# A nanobody against sporulation protein YabP

The surface that the nanobody covers on YabP, a sporulation protein from Eubacteriales, is a patch of beta strands bordered by loops and a helical segment near the N-terminus. It mixes exposed aromatic and aliphatic side chains with charges of both signs.

Target: MGFLEKLIRKKAPNGATAKRSRAMELHGQAIKYVTERVDENDNVVGRGGSISVRNGELLLFSSDKILLRADIASLDASYLLSGDGVVLTAPNLEEEGKERRYVAYFVYYRK

Starting nanobody: QVQLVESGGGLVQPGRSLRLSCAASGYKGKFILMAWYRQAPGKQRELVASIFPDGEPRYADSVKGRFTISRDNGKNTVYLQMNSLKPEDTAVYYCNVEFDNYWGQGTQVTVSS

Predicted structure:
Amino acid sequence: MGFLEKLIRKKAPNGATAKRSRAMELHGQAIKYVTERVDENDNVVGRGGSISVRNGELLLFSSDKILLRADIASLDASYLLSGDGVVLTAPNLEEEGKERRYVAYFVYYRK
Amino acid sequence: QVQLVESGGGLVQPGRSLRLSCAASGYKGKFILMAWYRQAPGKQRELVASIFPDGEPRYADSVKGRFTISRDNGKNTVYLQMNSLKPEDTAVYYCNVEFDNYWGQGTQVTVSS
């Protein structure tokens, strides 16, 4: 668990300025899939959509709804080692602060 | 518990080809991202290629044009076709599924005269 676990994703920023900068990198990012880990199984909970950042919040839109609305100060955003997505962990303001951990996989325009 | 088994490694001469396979079992859901990484002695593990369920791939610049990643969703298996192998491709190759700790034990690829 130790060494391999440390290689599964990049370290999330910790300070307020770094968290805001990371969130702005994600602004406008088109999303292919959103998944949620349940009992060591990843379930697709959204398809398509995008990430928006405004007024100190990150919004994850997918499947025509807001899956996550997070205060950036309380958001942990850690890129996958592959660069194909981001793990978002935060209290979800859409659900009265229920803690959520989603993986949002990116659309890349290669063709 | 998810188990990953890599196979297909070996010793080959420069310019030759190898095809790696990784079979995944013990997962109830569908894998979204499947990937190959490699680690040479004394170096950090690096991404080689990744692939989504629709077959959309991504490659490290060092292997683009020479390696091809593919997957069989029905078998939860990911493949890496490695053509025009170079000595710098020598490494232990690992498959990985999504962002989690599901890694195989690796398969050695050695490219040497």

Residues are numbered sequentially along each chain, not by an antibody scheme. All structures here are computed, and every statement about binding rests on a predicted interface rather than a measurement. Each step makes one substitution in the working design, the best nanobody so far.

## Step 1: Methionine in place of Ile32

With methionine in place of Ile32, the nanobody is predicted to be an inferior binder. This CDR1 isoleucine rests on the target's Val44 and Tyr105, whereas the variant has no reliable pose. A flexible, unbranched chain may fill that hydrophobic site less well.

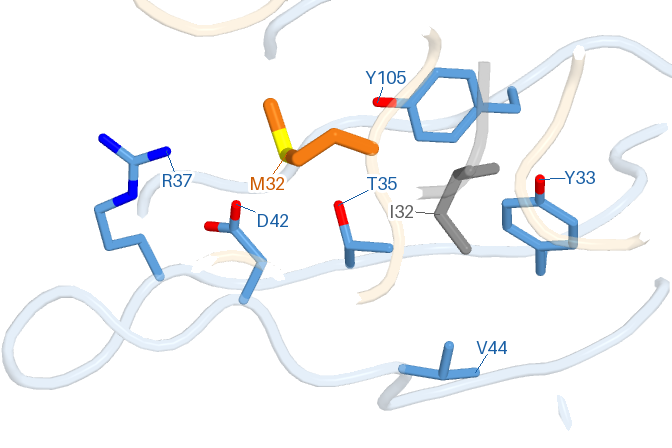
Methionine in place of Ile32 near target Tyr33, Val44 and Tyr105, with the old side chain gray, the new one orange and target residues blue. Dashes in these pictures mark polar contacts in a single prediction; only those that persist from model to model count as bonds in the text.

## Step 2: Tyrosine in place of Gly29

Tyrosine in place of Gly29, in CDR1, is computed to be highly unfavorable for binding. Glycine only grazes the target's Asn41, and the variant cannot be placed with confidence. The loop may need glycine's backbone freedom or lack room for a ring.

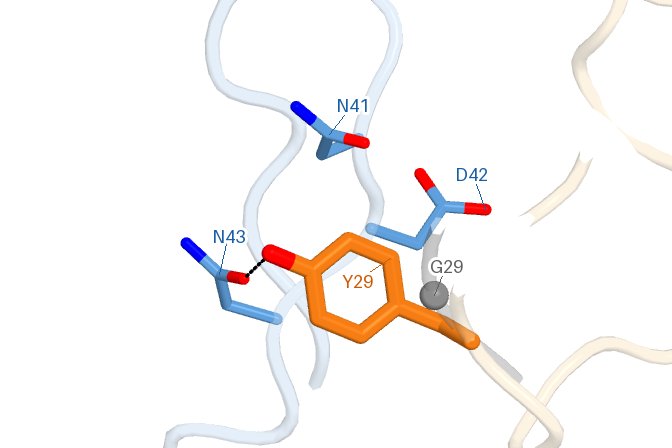
Tyrosine in place of Gly29, with target Asn41, Asp42 and Asn43.

## Step 3: Leucine in place of Ile32

The variant with leucine in place of Ile32 seems, in the model, to bind far less strongly than the working design. No dependable pose replaces the packing on target Val44 and Tyr105. Leucine matches isoleucine in size but, like methionine, lacks its beta branch, which suggests that shape matters here.

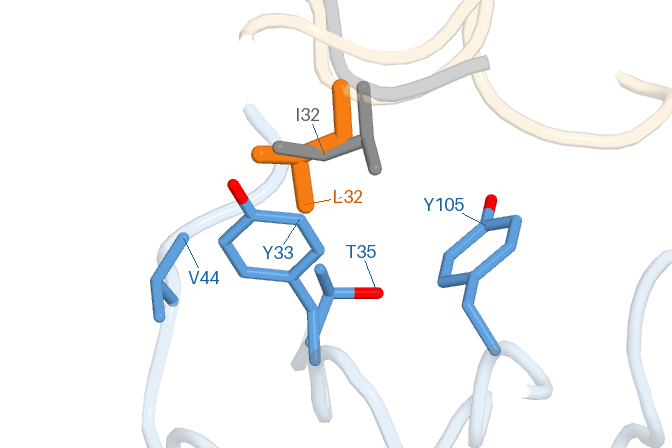
Leucine in place of Ile32, with target Tyr33, Thr35, Val44 and Tyr105.

## Step 4: Arginine in place of Lys30

Arginine in place of Lys30 yields a binder predicted to be about equivalent. The CDR1 lysine brushes the target's Asp42, and arginine brushes both Asp42 and Asn43. Keeping the charge at so peripheral a site plausibly changes little, and lysine stays.

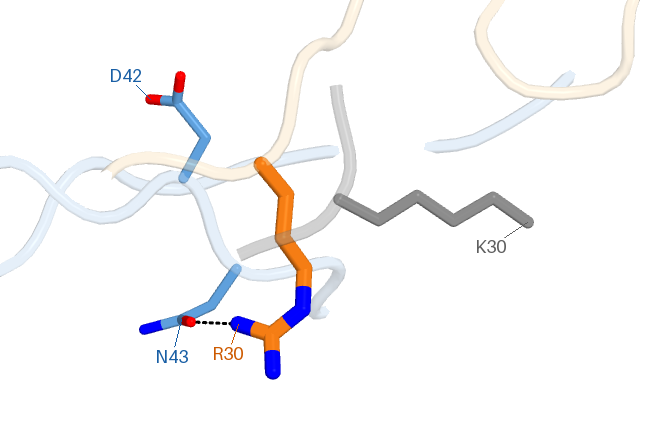
Arginine in place of Lys30, with target Asp42 and Asn43.

## Step 5: Valine in place of Asn101

Valine in place of Asn101 is modelled as strongly unfavorable. This CDR3 asparagine makes only glancing contact with the target's Leu4, Glu5 and Ile8, yet the variant's pose is uncertain. Those contacts do not explain so large a loss.

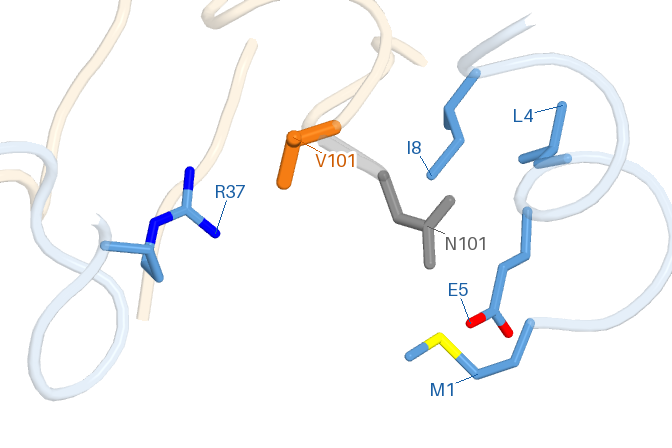
Valine in place of Asn101, laid onto the earlier design's pose, with target Leu4, Glu5 and Ile8.

## Step 6: Phenylalanine in place of Glu56

With phenylalanine in place of Glu56, the variant is expected to bind less strongly than the working design. The CDR2 glutamate forms a salt bridge with the target's Lys32. An uncharged ring cannot keep that pairing, which may be why no convincing pose emerges.

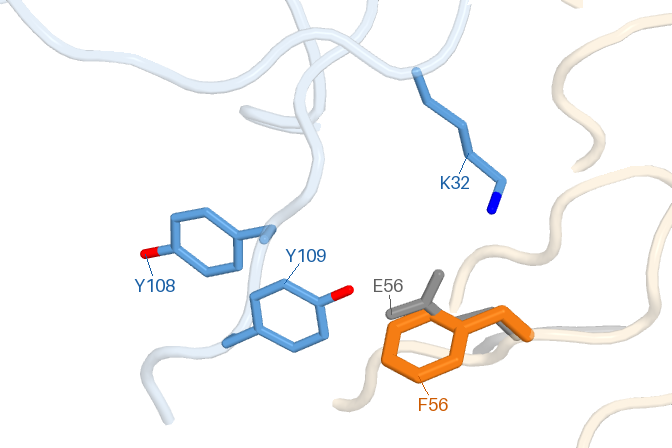
Phenylalanine in place of Glu56, with target Lys32, Tyr108 and Tyr109.

## Step 7: Glutamine in place of Arg58

Installing glutamine in place of Arg58 gives an inferior binder in the prediction, with no settled pose. On the target, this CDR2 arginine forms a salt bridge with Asp84, hydrogen-bonds to the Ser82 backbone and lies against Tyr108. Glutamine probably lacks both the charge and the reach for this role.

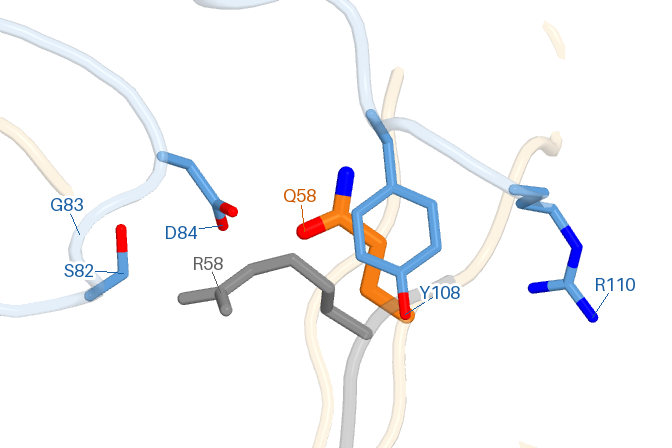
Glutamine in place of Arg58, with target Ser82, Asp84 and Tyr108.

## Step 8: Asparagine in place of Phe52

Asparagine in place of Phe52 is predicted to be unfavorable for binding. The CDR2 ring nestles against the target's Lys32, Tyr33, Asp84 and Tyr105. The variant's placement is unreliable, and a small amide presumably cannot cover the same surface.

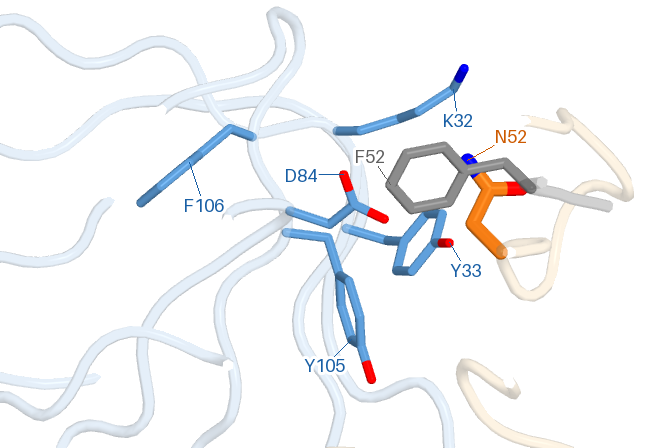
Asparagine in place of Phe52, with target Lys32, Tyr33, Asp84 and Tyr105.

## Step 9: Glutamate in place of Phe52

The variant with glutamate in place of Phe52 appears, by computation, to bind less strongly than the working design. It has no trustworthy pose, although the target's Lys32 offers an opposite charge. Both polar replacements remove the ring, so lost packing against the target's tyrosines is the likely shared cause.

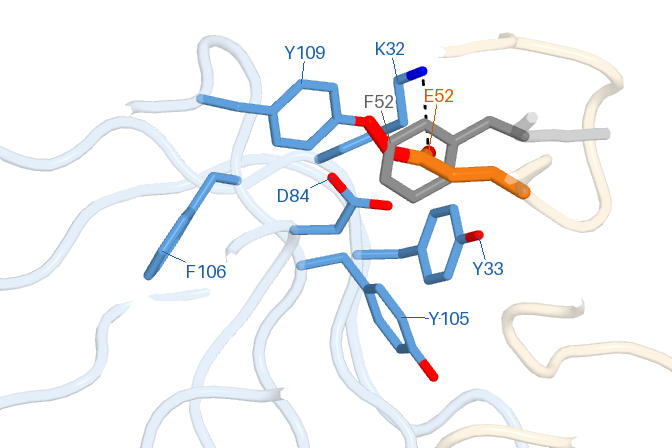
Glutamate in place of Phe52, with target Lys32, Tyr33, Asp84 and Tyr105.

## Step 10: Proline in place of Glu98

With proline in place of Glu98, the modelled binder is inferior. The glutamate scarcely meets the target's Asp42 and Tyr105, so lost contacts explain little. Proline restricts the backbone and removes its amide hydrogen, which could distort CDR3 and account for the uncertain pose.

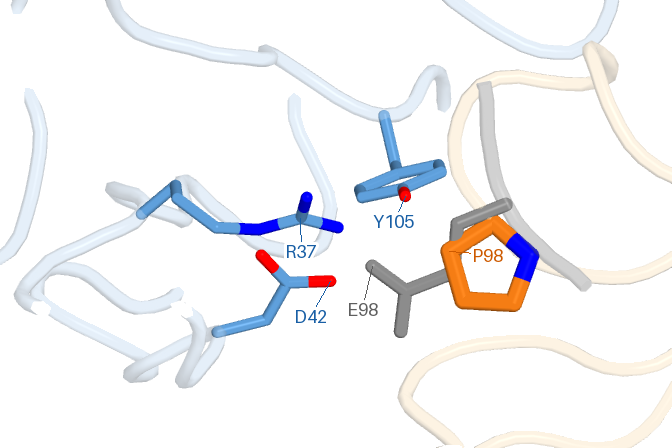
Proline in place of Glu98, with target Arg37, Asp42 and Tyr105.

## Step 11: Tyrosine in place of Ser50

Tyrosine in place of Ser50 is expected to be very unfavorable. The CDR2 serine hydrogen-bonds to the target's Asp84, while the variant finds no reliable pose. Tyrosine also has a hydroxyl, but its ring probably displaces that group and crowds the target's loop.

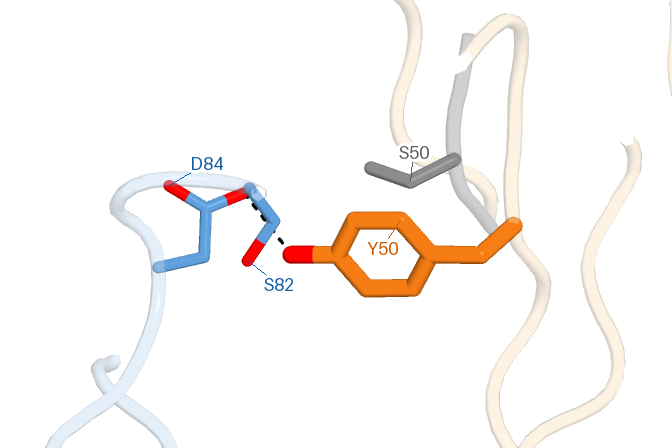
Tyrosine in place of Ser50, with target Ser82 and Asp84.

## Step 12: Tyrosine in place of Asp100

The variant with tyrosine in place of Asp100 is predicted to bind more strongly than the working design. In CDR3, aspartate lies against the target's Arg37 and forms a salt bridge with it. Tyrosine keeps the packing and makes a hydrogen bond instead, perhaps giving the arginine a broader face to rest on.

The neighbors also shift, so the gain may not be purely local. The binder's Asn101 gains a backbone-to-backbone hydrogen bond with target Lys6, its Phe99 leaves target Val87 and Arg101 and meets Asp42, and its Arg58 parts from target Tyr108. Tyr100 is carried forward.

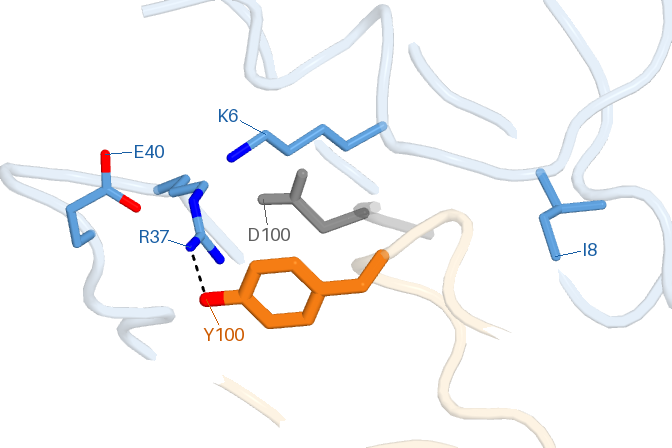
Tyrosine in place of Asp100, with target Lys6, Ile8, Arg37 and Glu40.

## Step 13: Aspartate in place of Asn101

With aspartate in place of Asn101, the computed result is an equivalent binder. Asparagine now packs against the target's Lys6 and Ile8, while aspartate touches them lightly and loses the backbone hydrogen bond. That bond therefore seems dispensable, but with no gain, asparagine stays.

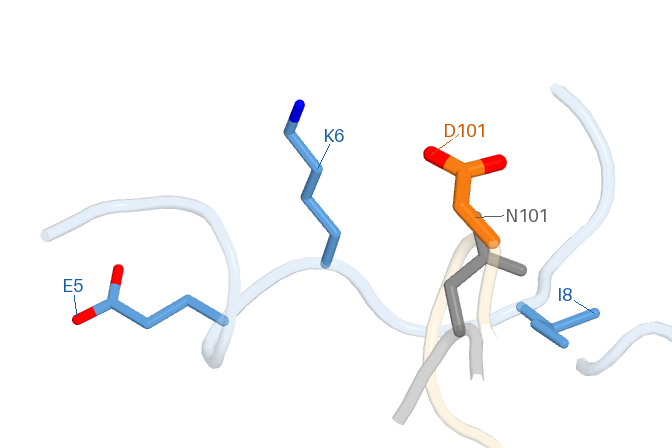
Aspartate in place of Asn101, with target Glu5, Lys6 and Ile8.

## Step 14: Proline in place of Glu98

Proline in place of Glu98, now alongside Tyr100, is predicted to be severely unfavorable. The glutamate here lies against the target's Leu80, and the variant has no credible pose. A loss in both backgrounds fits a backbone that tolerates proline poorly.

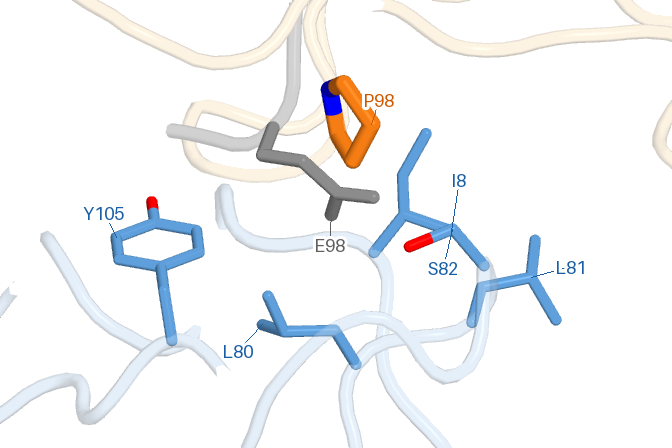
Proline in place of Glu98, laid onto the earlier design's pose, with target Leu80, Leu81 and Ser82.

## Step 15: Methionine in place of Asn101

The variant with methionine in place of Asn101 seems, in the model, to bind much less strongly than the working design. No firm pose replaces the contacts with target Lys6 and Ile8. Since valine also fares badly and aspartate is tolerated, the position appears to prefer a short polar side chain.

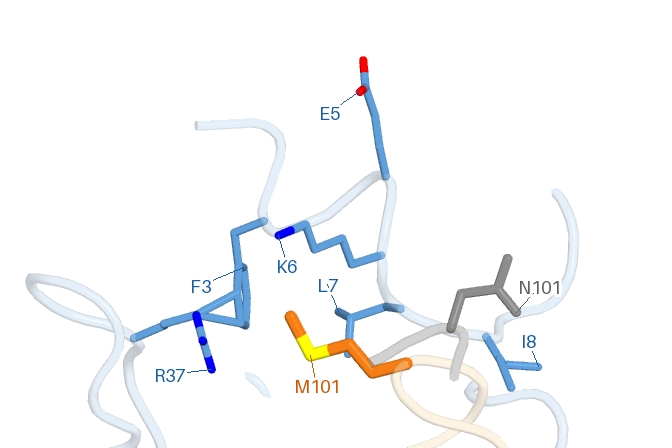
Methionine in place of Asn101, laid onto the earlier design's pose, with target Lys6, Leu7 and Ile8.

## Step 16: Methionine in place of Phe99

Methionine in place of Phe99 makes for a predicted binder of about equal standing. Phenylalanine lies against the target's Leu7, Asp42 and Val103, and methionine keeps all but Leu7. The binder's Glu98 also gains a hydrogen bond to the backbone of target Ser82. Hydrophobic bulk may suffice here, though phenylalanine is retained.

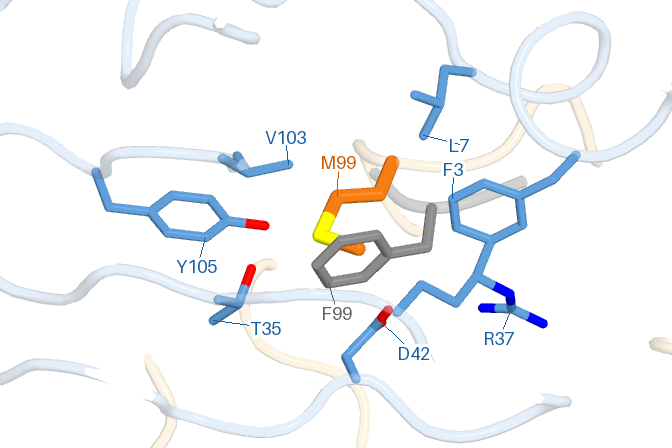
Methionine in place of Phe99, with target Leu7, Asp42 and Val103.

## Step 17: Isoleucine in place of Pro53

Isoleucine in place of Pro53 is predicted to be highly favorable for binding. In the working design this CDR2 proline only skims the target's Tyr33, whereas isoleucine packs against it. The binder's Arg58 also trades a hydrogen bond to the backbone of target Phe106 for one to that of Ser82, and regains Tyr108. Better hydrophobic cover and a freer backbone may both contribute. Ile53 is carried forward.

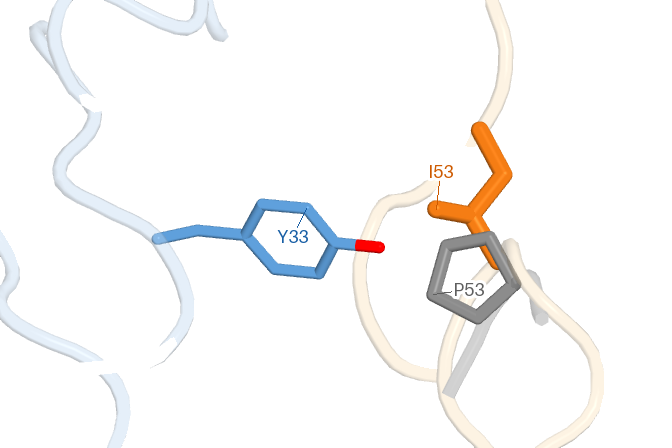
Isoleucine in place of Pro53, with target Tyr33.

## The final design and what YabP favors

The best design combines Ile53 and Tyr100. It is predicted to bind far better than the starting nanobody, although its modelled interface carries only moderate confidence.

Final nanobody: QVQLVESGGGLVQPGRSLRLSCAASGYKGKFILMAWYRQAPGKQRELVASIFIDGEPRYADSVKGRFTISRDNGKNTVYLQMNSLKPEDTAVYYCNVEFYNYWGQGTQVTVSS

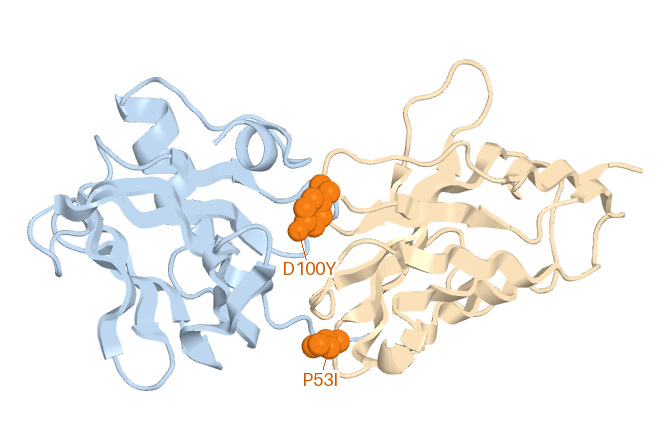
The final complex, with the target pale blue, the binder pale orange and the side chains that differ from the start as orange spheres.

The predictions favor hydrophobic cover for the target's Tyr33 and Tyr105, supplied by isoleucine at binder position 32, an aromatic ring at 52 and isoleucine at 53. Around this center they favor complementary polar groups: acidic Glu56 facing target Lys32, and small Ser50 and positively charged Arg58 facing target Asp84. The binder's Asp54 also pairs with Lys32, and its framework Tyr37 and Leu47 meet the target loop around Ser82, but these positions are untested.

In CDR3, the predictions favor phenylalanine or methionine at 99 against target Val103, tyrosine over aspartate at 100 against target Arg37, and a short polar residue at 101. They argue against bulky rings at binder positions 29 and 50, leucine or methionine at 32, polar replacements at 52, loss of charge at 56 or 58, proline at 98 and hydrophobic side chains at 101.